Scientist: The binder covers a largely hydrophobic stretch of beta sheet on Cas2, a CRISPR-associated endonuclease from Bifidobacterium crudilactis, along with nearby loops and the C-terminal tail.

The target sequence is: MLVIVAYDVNVGTPQGRRRLRLVAKMCKKYGQRVQNSVFECSVTPSDYLVLKHNLQQLIDTESDSLRYYNLGANYSNRIEHIGAQRHLPTDDVMMV

The starting design, a three-helix minibinder of 74 residues, is: SEKKIDRLIEKAIKQIRKLARKGGGDSELIQELRAILQELRAAIESMPKDSPDYKRYKEKFEAMRDVLKLMARQ

Predicted structure:
């Protein structure tokens, strides 16, 4: 199933910079980078649970965020957000 | 109309996979995905809003719309 992972890690500290590297490394095990802090992952349901667990253990929920877009054919419309500060671009790329 | 919506969703998913392989920021592929999502939105909004299928389709559309914004960023 296709899952898009978007993350925002606070890199204001050395610990934050380390977390950023570890988050990207974890995402690379399951997929490929498509933009800064955005990965396209092709996973089984069990791999998805493992990926979510591992990423949640890596981030600092006070300063970082994770967002998952499950685009699998038989998913039940899940957008999951974990952590701080949820910002989506307000640019009008979407003209609707 | 439900078959049309399912077809447009599949088409949008294929386009998202294509963008992922090429990397985000390909303006032609972004515009093609936008057109698919505009048509999908129109098809969903023609459904009765109290349908359980309407809510499910709208949430899927919103997820793909957010993905389009992420892929078009930068």
């Amino acid at each position: 199933m296709l899952v898009i992972v978007a993350y925002d890690v606070n890199v204001g500290t050395p610990q934050g910079r380390r977390r950023l590297r570890l988050v990207a490394k974890m995402c690379k095990k399951y997929g490929q980078r498509v933009q800064n802090s955005v990965f396209e992952c092709s996973v089984t349901p069990s791999d998805y649970l493992v990926l979510k667990h591992n990423l949640q253990q890596l981030i600092d929920t006070e300063s970082d965020s994770l967002r998952y877009y499950n685009l699998g054919a038989n998913y039940s419309n899940r957008i999951e957000h974990i952590g701080a500060q949820r910002h989506l671009p307000t640019d009008d790329v979407m003209m609707v | 109309s439900e078959k049309k919506i399912d077809r447009l969703i599949e088409k949008a998913i294929k386009q998202i996979r294509k963008l992922a392989r090429k990397g985000g920021g390909d303006s032609e592929l972004i515009q093609e995905l936008r057109a698919i999502l505009q048509e999908l939105r129109a098809a969903i909004e023609s459904m009765p809003k109290d349908s359980p299928d309407y809510k499910r389709y709208k949430e899927k559309f919103e997820a793909m719309r957010d993905v389009l914004k992420l892929m078009a960023r930068q």

Colleague: All structures and outcomes here come from computation, not experiment. Each design mutates the best binder so far, called the reference, and is compared with it.

Scientist: Take isoleucine 30 to arginine, arginine 34 to tyrosine and glutamine 74 to asparagine. In helix 2, Ile30 has no steady contact and Arg34 rests on target Val93; terminal Gln74 grazes target Gln35 and Asn36. Which way does binding move?

Colleague: Downward, by prediction. No reliable pose emerges, so the cause is unclear.

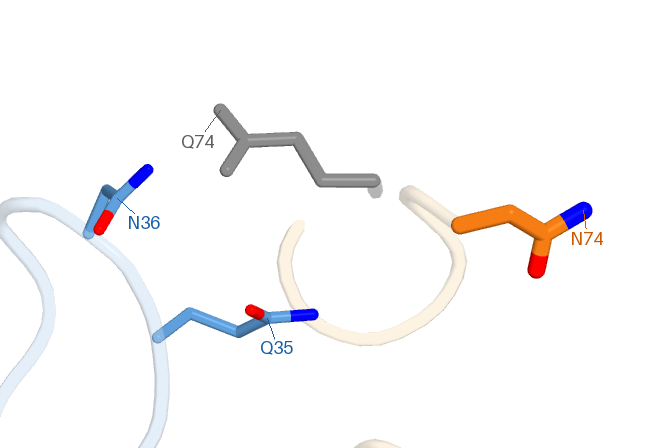
Glutamine 74 to asparagine, overlaid on the reference pose by target Gln35 and Asn36, with the old side chain gray, the new orange and target residues blue. Each close-up shows one of several predicted models, with close polar atoms joined by dashes; the discussion ignores those that don't recur across predictions.

Scientist: Should arginine 21 to phenylalanine with arginine 41 to lysine boost binding? Arg21 in helix 1 brushes target Gln32, and Arg41 in helix 2 meets target Val96.

Colleague: No, expect little change, and the reference stays. The pose is uncertain, but neither arginine seems essential.

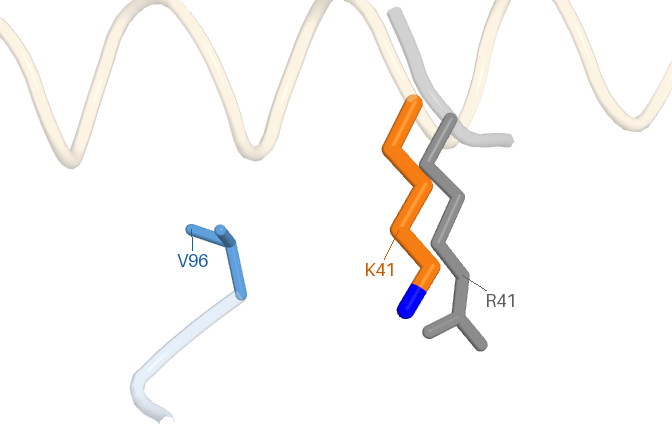
Arginine 41 to lysine beside target Val96.

Scientist: In helix 3, Arg56 and Lys60 skim target Asn77, and Lys60 also Gly72 and Ala73. Is binding poorer with arginine 56 to aspartate and lysine 60 to methionine?

Colleague: No, it is predicted to be far stronger, and this becomes the reference. Met60 nestles against target Leu71 and Arg78, while Asp56 has no steady partner. Binder Arg65 now reaches target Val96, and Leu70 gains a backbone hydrogen bond to target Gln35. Nonpolar packing and less positive charge near Arg78 may both help.

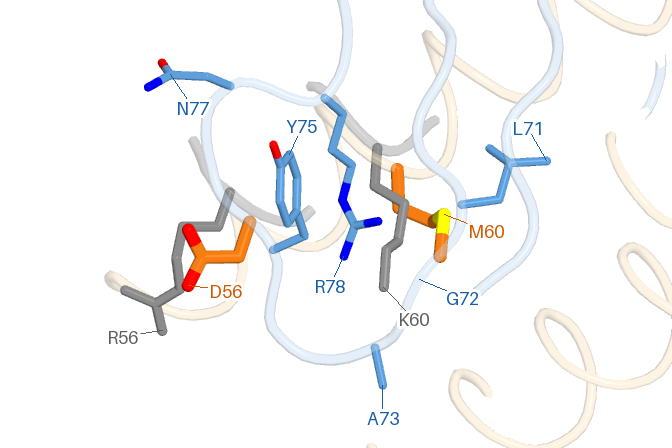
Lysine 60 to methionine and arginine 56 to aspartate near target Leu71, Asn77 and Arg78.

Scientist: What would you expect from methionine 64 to tyrosine and methionine 71 to threonine, in helix 3? Met64 grazes target Leu71; Met71 lies on target Val34, its backbone hydrogen-bonded to Gln35.

Colleague: Binding is predicted to be much weaker, with no dependable pose. Tyrosine may crowd the interface, and beta-branched threonine may unsettle the helix end.

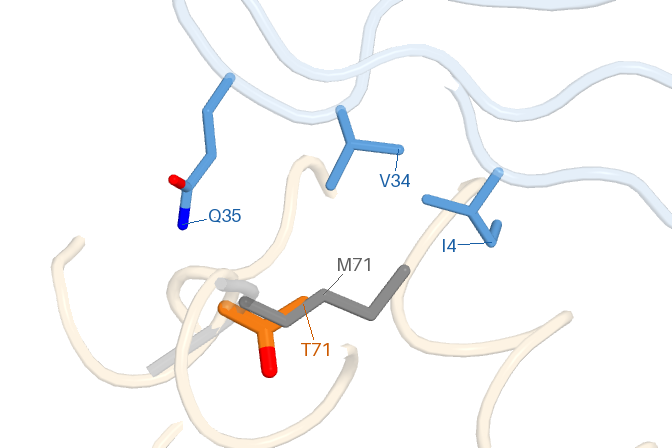
Methionine 71 to threonine, overlaid on the reference pose by target Ile4, Val34 and Gln35.

Scientist: Do we lose affinity with isoleucine 16 to lysine, arginine 17 to phenylalanine and that same methionine 71 to histidine? In helix 1, Ile16 brushes target Leu2, Ile4 and Leu71; Arg17 touches target Leu2, salt-bridges Glu40 and hydrogen-bonds Ser42.

Colleague: Yes, predicted affinity falls sharply. The binder cannot be placed reliably, but a lost salt bridge and a charge beside hydrophobic residues are plausible costs.

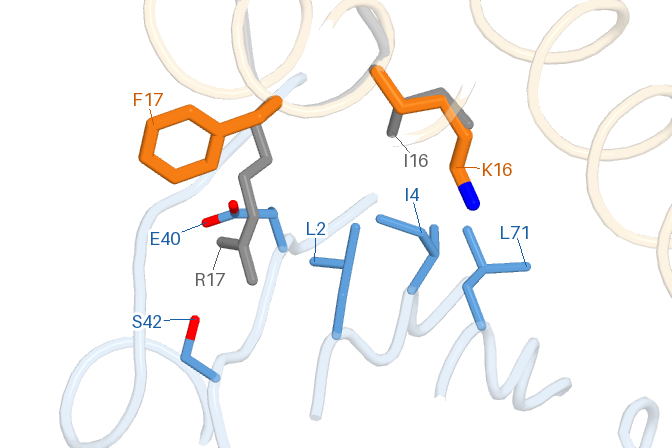
Arginine 17 to phenylalanine and isoleucine 16 to lysine, overlaid on the reference pose by target Leu2, Ile4 and Glu40.

Scientist: In helix 3, Phe61 and Arg65 contact target Val96, and Asp66 target Tyr69 and Leu88. Where does binding go with phenylalanine 61 to tyrosine, arginine 65 to histidine and aspartate 66 to glycine?

Colleague: Steeply downward in the prediction, without a settled pose. Glycine may both remove packing and loosen the helix.

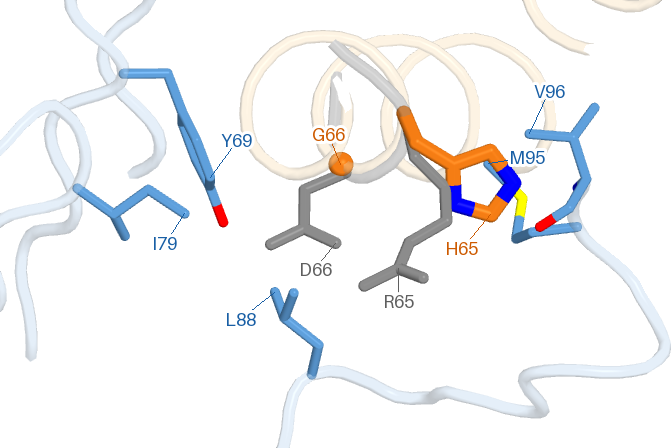
Aspartate 66 to glycine and arginine 65 to histidine, overlaid on the reference pose by target Tyr69, Leu88 and Val96.

Scientist: Should I expect a boost from alanine 20 to leucine, serine 51 to aspartate and methionine 60 to arginine? Ala20 in helix 1 touches target Glu40, loop residue Ser51 nothing steadily, and Met60 target Leu71 and Arg78.

Colleague: No, expect a decline. The pose shifts: Leu20 meets target Ile4 and Val34 and bonds through its backbone to Gln35, while Asp51 stays free. Arg60 contacts target Leu71 and Gly72, hydrogen-bonding the former's backbone, but leaves Arg78, perhaps through charge repulsion.

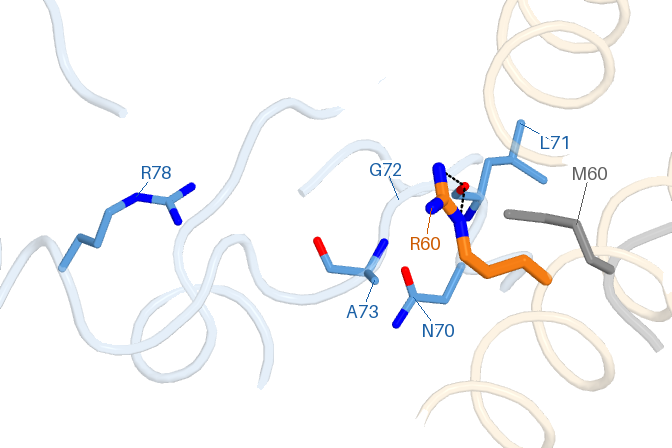
Methionine 60 to arginine near target Leu71, Gly72 and Arg78.

Scientist: Does binding suffer with glutamate 59 to threonine, methionine 60 to leucine and leucine 70 to isoleucine? Glu59, like Met60, leans on target Arg78; Leu70, further along helix 3, touches target Ala6 and Tyr69 besides bonding to Gln35.

Colleague: Yes, it is predicted to suffer greatly. No trustworthy pose shows why, though shorter side chains at 59 and 60 might fit Arg78 poorly.

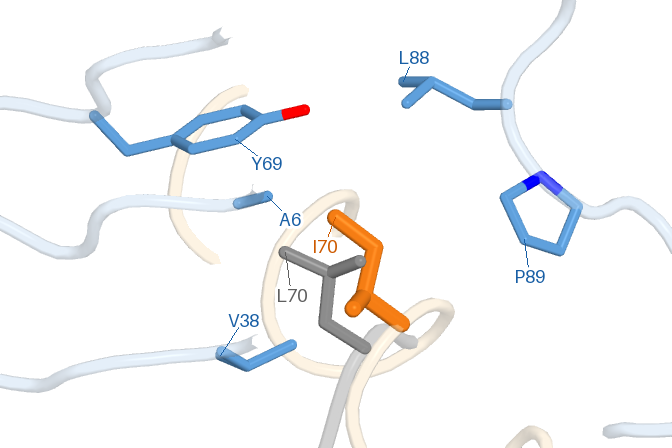
Leucine 70 to isoleucine near target Ala6, Val38 and Tyr69.

Scientist: What should alanine 20 to methionine and glutamine 38 to arginine do? Ala20 sits against target Glu40, and Gln38 in helix 2 against target Val96.

Colleague: They are predicted to weaken binding greatly. Met20 adds target Ile4 and Val34, and Arg38 keeps Val96, but binder Met71 loses its backbone bond to target Gln35. That loss may outweigh the added packing.

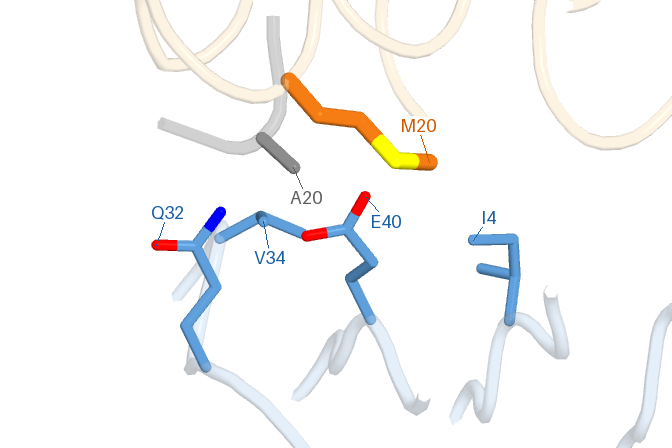
Alanine 20 to methionine near target Ile4, Val34 and Glu40.

Scientist: Do arginine 17 to valine, alanine 20 to phenylalanine and alanine 63 to glutamate cost affinity? Arg17 and Ala20 both engage target Glu40, and Ala63 in helix 3 abuts target Ile79.

Colleague: Yes, computed affinity drops heavily, and the placement is uncertain. Valine cannot form the salt bridge, and the larger replacements for alanine may not fit.

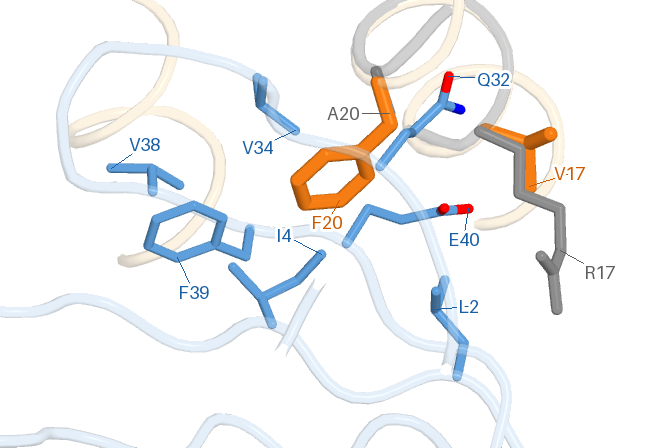
Alanine 20 to phenylalanine and arginine 17 to valine, overlaid on the reference pose by target Leu2, Val34 and Glu40.

Scientist: Which way does binding move with arginine 34 to valine, arginine 65 to glutamine and aspartate 66 to serine? Arg34 now hydrogen-bonds the backbone of target Met94; Arg65 touches target Val96, and Asp66 target Tyr69 and Leu88.

Colleague: Far downward, as modelled, with no convincing pose. Shortening all three side chains may release the target's tail.

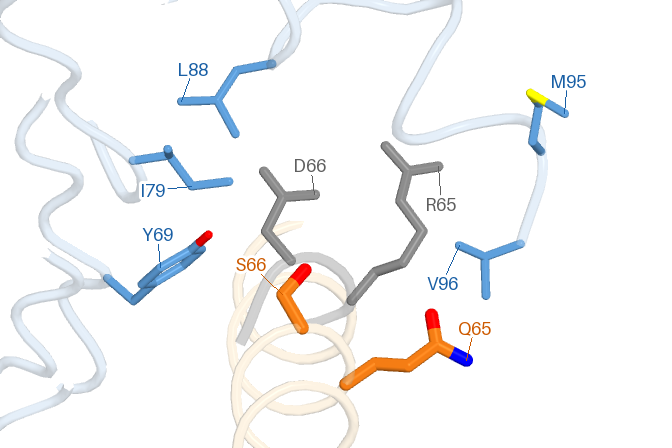
Aspartate 66 to serine and arginine 65 to glutamine near target Tyr69, Leu88 and Val96.

Scientist: Will glycine 25 to lysine, phenylalanine 61 to histidine and lysine 69 to isoleucine boost binding? Loop residue Gly25 has no steady partner, and Phe61 touches target Val96. Lys69 in helix 3 lies along target Pro89, Thr90 and Met94, hydrogen-bonding the proline's backbone.

Colleague: Yes, a boost is predicted, giving a new reference. Lys25 stays free, His61 only grazes Val96, and Ile69 rests on Met94. Binder Arg34 gains target Val96, while Gln38 and Asp66 hydrogen-bond the target's Met95 backbone and Tyr69, respectively. The hydrophobic tail may settle better, though no single mutation can be credited.

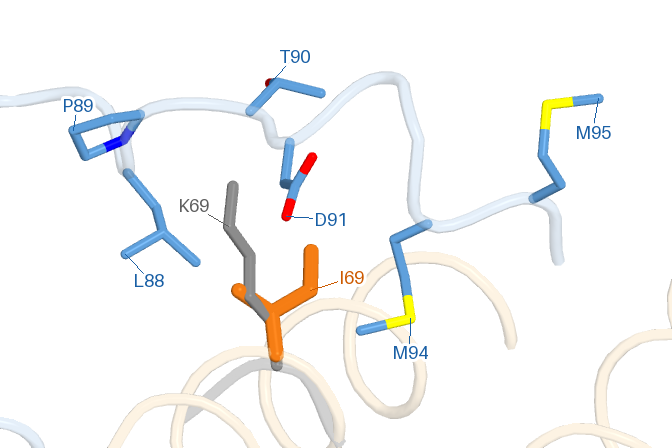
Lysine 69 to isoleucine near target Pro89, Thr90 and Met94.

Scientist: Is binding poorer with glycine 23 to phenylalanine and aspartate 66 to leucine? Loop residue Gly23 skims target Val34 and Gln35; Asp66 bonds to target Tyr69 and touches Leu88.

Colleague: Yes, much poorer by prediction. Phe23 reaches Val34, and Leu66 meets target Tyr69 and Ile79 without the hydrogen bond. Losing that bond or glycine's flexibility could be responsible.

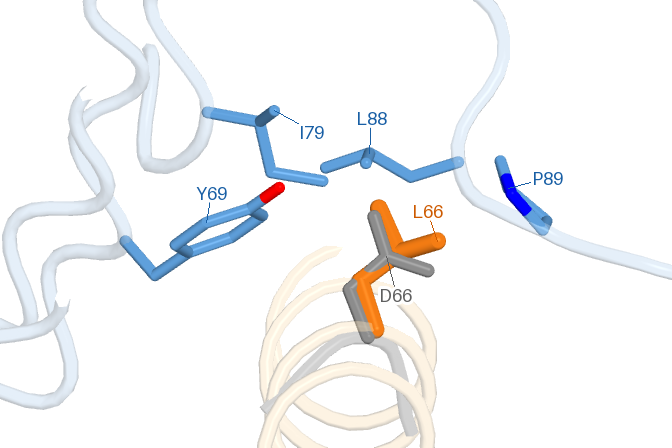
Aspartate 66 to leucine near target Tyr69, Ile79 and Leu88.

Scientist: What, if anything, should arginine 21 to leucine and glutamine 38 to isoleucine do? Arg21 brushes target Gln32; Gln38 touches target Val96 and bonds to the Met95 backbone.

Colleague: Probably nothing: predicted binding is comparable, and the reference stays. Leu21 still brushes Gln32, and Ile38 keeps Val96, suggesting the hydrogen bond is dispensable.

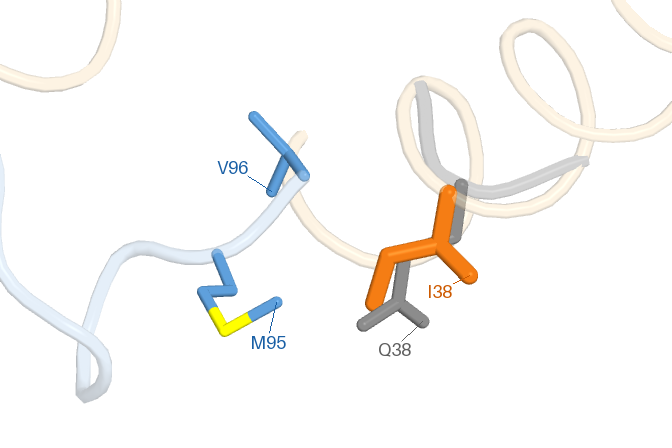
Glutamine 38 to isoleucine beside target Met95 and Val96.

Scientist: Do we lose affinity with glutamine 38 to arginine, aspartate 66 to glutamate and methionine 71 to leucine? The old residues hydrogen-bond target Met95, Tyr69 and Gln35, respectively.

Colleague: No, a gain is predicted, and this becomes the reference. Glu66 keeps the Tyr69 bond and adds a salt bridge to target Arg67, plausibly through its longer reach. Arg38 touches target Val96, and binder Leu71 retains the backbone bond to Gln35. Binder Arg21 also pairs with target Glu40, although some packing is lost elsewhere. The credit cannot be divided.

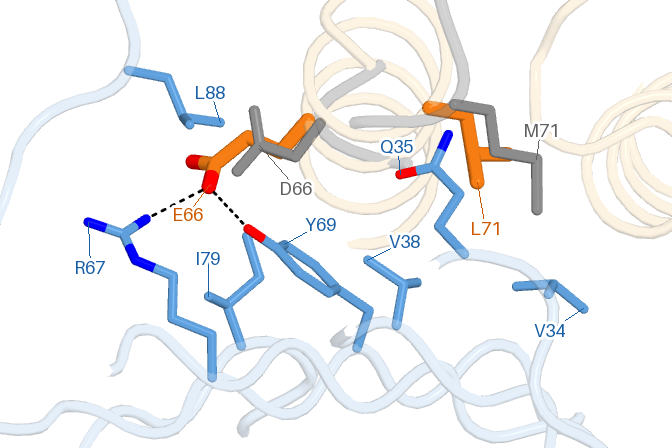
Aspartate 66 to glutamate and methionine 71 to leucine near target Gln35, Arg67 and Tyr69.

Scientist: Where does binding go with alanine 20 to leucine, arginine 34 to lysine and alanine 72 to isoleucine? Ala20 now touches target Val34; Arg34 contacts target Val96 and bonds to the Asp92 and Val93 backbones; Ala72 in helix 3 grazes target Met94.

Colleague: Nowhere; the prediction is about flat, so the reference stands. Leu20 adds target Ile4 and Glu40, and Lys34 and Ile72 both meet Met94. Losing Arg34's hydrogen bonds, Glu66's salt bridge and contacts with target Leu88 may cancel those gains.

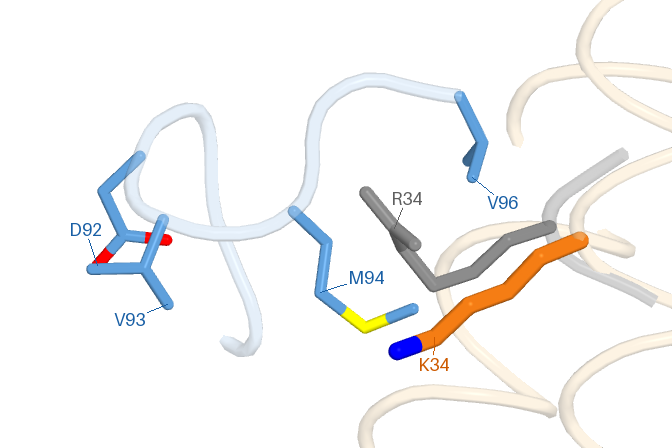
Arginine 34 to lysine near target Asp92, Val93, Met94 and Val96.

Scientist: Should glycine 24 to glutamine and glutamate 62 to isoleucine boost binding? Loop residue Gly24 skims target Gln35, and Glu62 in helix 3 lies on target Ile79.

Colleague: No, expect a decline. Gln24 has no steady contact, Ile62 hardly reaches Ile79, and binder Gly23 and Glu59 lose hydrogen bonds to target Gln35 and Asn77. The loop may need a conformation that glycine adopts more easily.

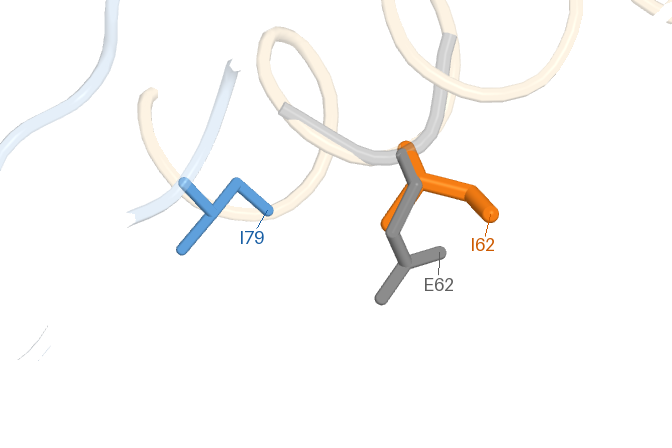
Glutamate 62 to isoleucine beside target Ile79.

Scientist: Is binding poorer with alanine 20 to leucine, arginine 34 to lysine and methionine 60 to arginine? Ala20 touches target Val34, Arg34 the target's tail, and Met60 target Leu71 and Arg78.

Colleague: Yes, far poorer as modelled. Leu20 meets target Ile4 and Val34, and Lys34 keeps target Val96. Arg60 hydrogen-bonds the target backbone at Leu71 and Gly72 but sits close to positive Arg78. The other two mutations are tolerated alongside Ile72, so repulsion is the likeliest explanation.

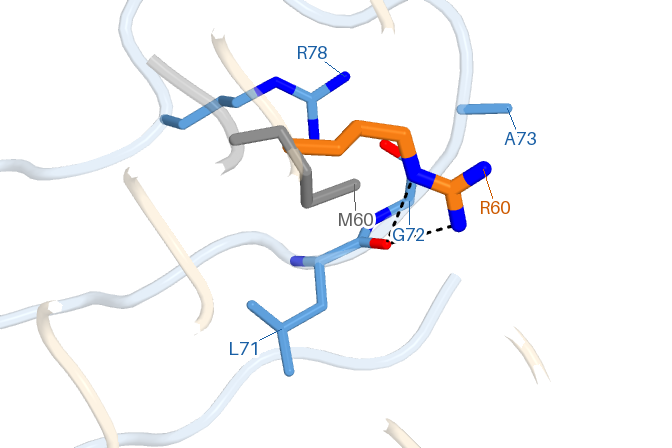
Methionine 60 to arginine near target Leu71, Gly72, Ala73 and Arg78.

Scientist: What do you expect from alanine 20 to methionine, arginine 34 to lysine and leucine 70 to isoleucine? Ala20 and Arg34 have those same partners, and Leu70 rests on target Ala6 and Val38.

Colleague: Stronger predicted binding, so all three carry forward. Met20 spans target Ile4, Val34 and Glu40; Lys34 bonds to the target's Val93 backbone and touches Val96; Ile70 adds target Tyr69 and Leu88. Fuller coverage of the sheet may outweigh the salt bridges lost by binder Arg21 and Glu66. Met20 and Ile70 each also appear in a much worse design, so their value seems to depend on the other residues present.

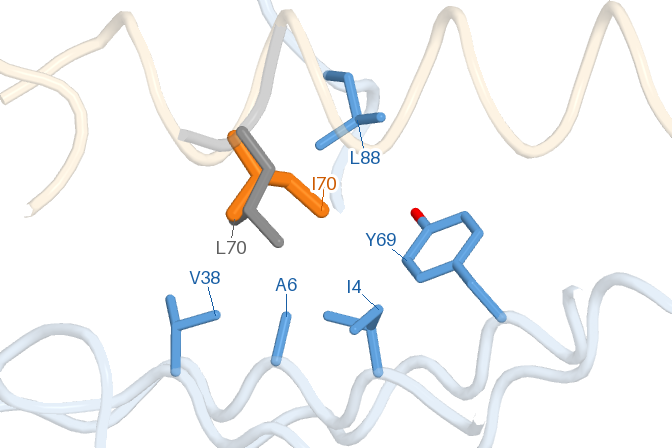
Leucine 70 to isoleucine near target Ala6, Val38, Tyr69 and Leu88.

Scientist: Which design is best overall?

Colleague: That one, with a confidently modelled interface and far better predicted binding than the start. It carries Met20, Lys25, Lys34, Arg38, Asp56, Met60, His61, Glu66, Ile69, Ile70 and Leu71.

Its sequence is: SEKKIDRLIEKAIKQIRKLMRKGGKDSELIQELKAILRELRAAIESMPKDSPDYKDYKEMHEAMREVLIILARQ

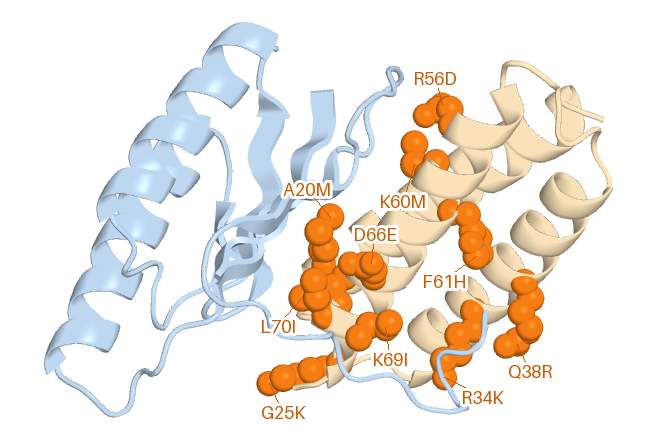
The final complex, with the target pale blue, the binder pale orange and side chains that differ from the start as orange spheres.

Scientist: What does this target want from a binder?

Colleague: The predictions favor nonpolar side chains over the sheet: binder Met20, Ala63, Val67 and Ile70 cover target Ile4, Ala6, Val34, Val38, Tyr69 and Ile79. The target's tail suits hydrophobic residues at binder positions 37, 68 and 69, plus long side chains at 34, 38 and 65 that lie against target Val96. Near target Arg78, they favor methionine at 60 with acidic neighbors at 56 and 59.

They also favor keeping polar anchors: binder Arg17 with target Glu40, Arg73 with target Asp8, a carboxylate at 66 with target Tyr69, and backbone bonds from 23 and 71 to target Gln35. They argue against arginine at 60, removing the charge at 17 or 66, and replacing the loop glycines at 23 and 24, though each of those lessons comes from mutations made in combination.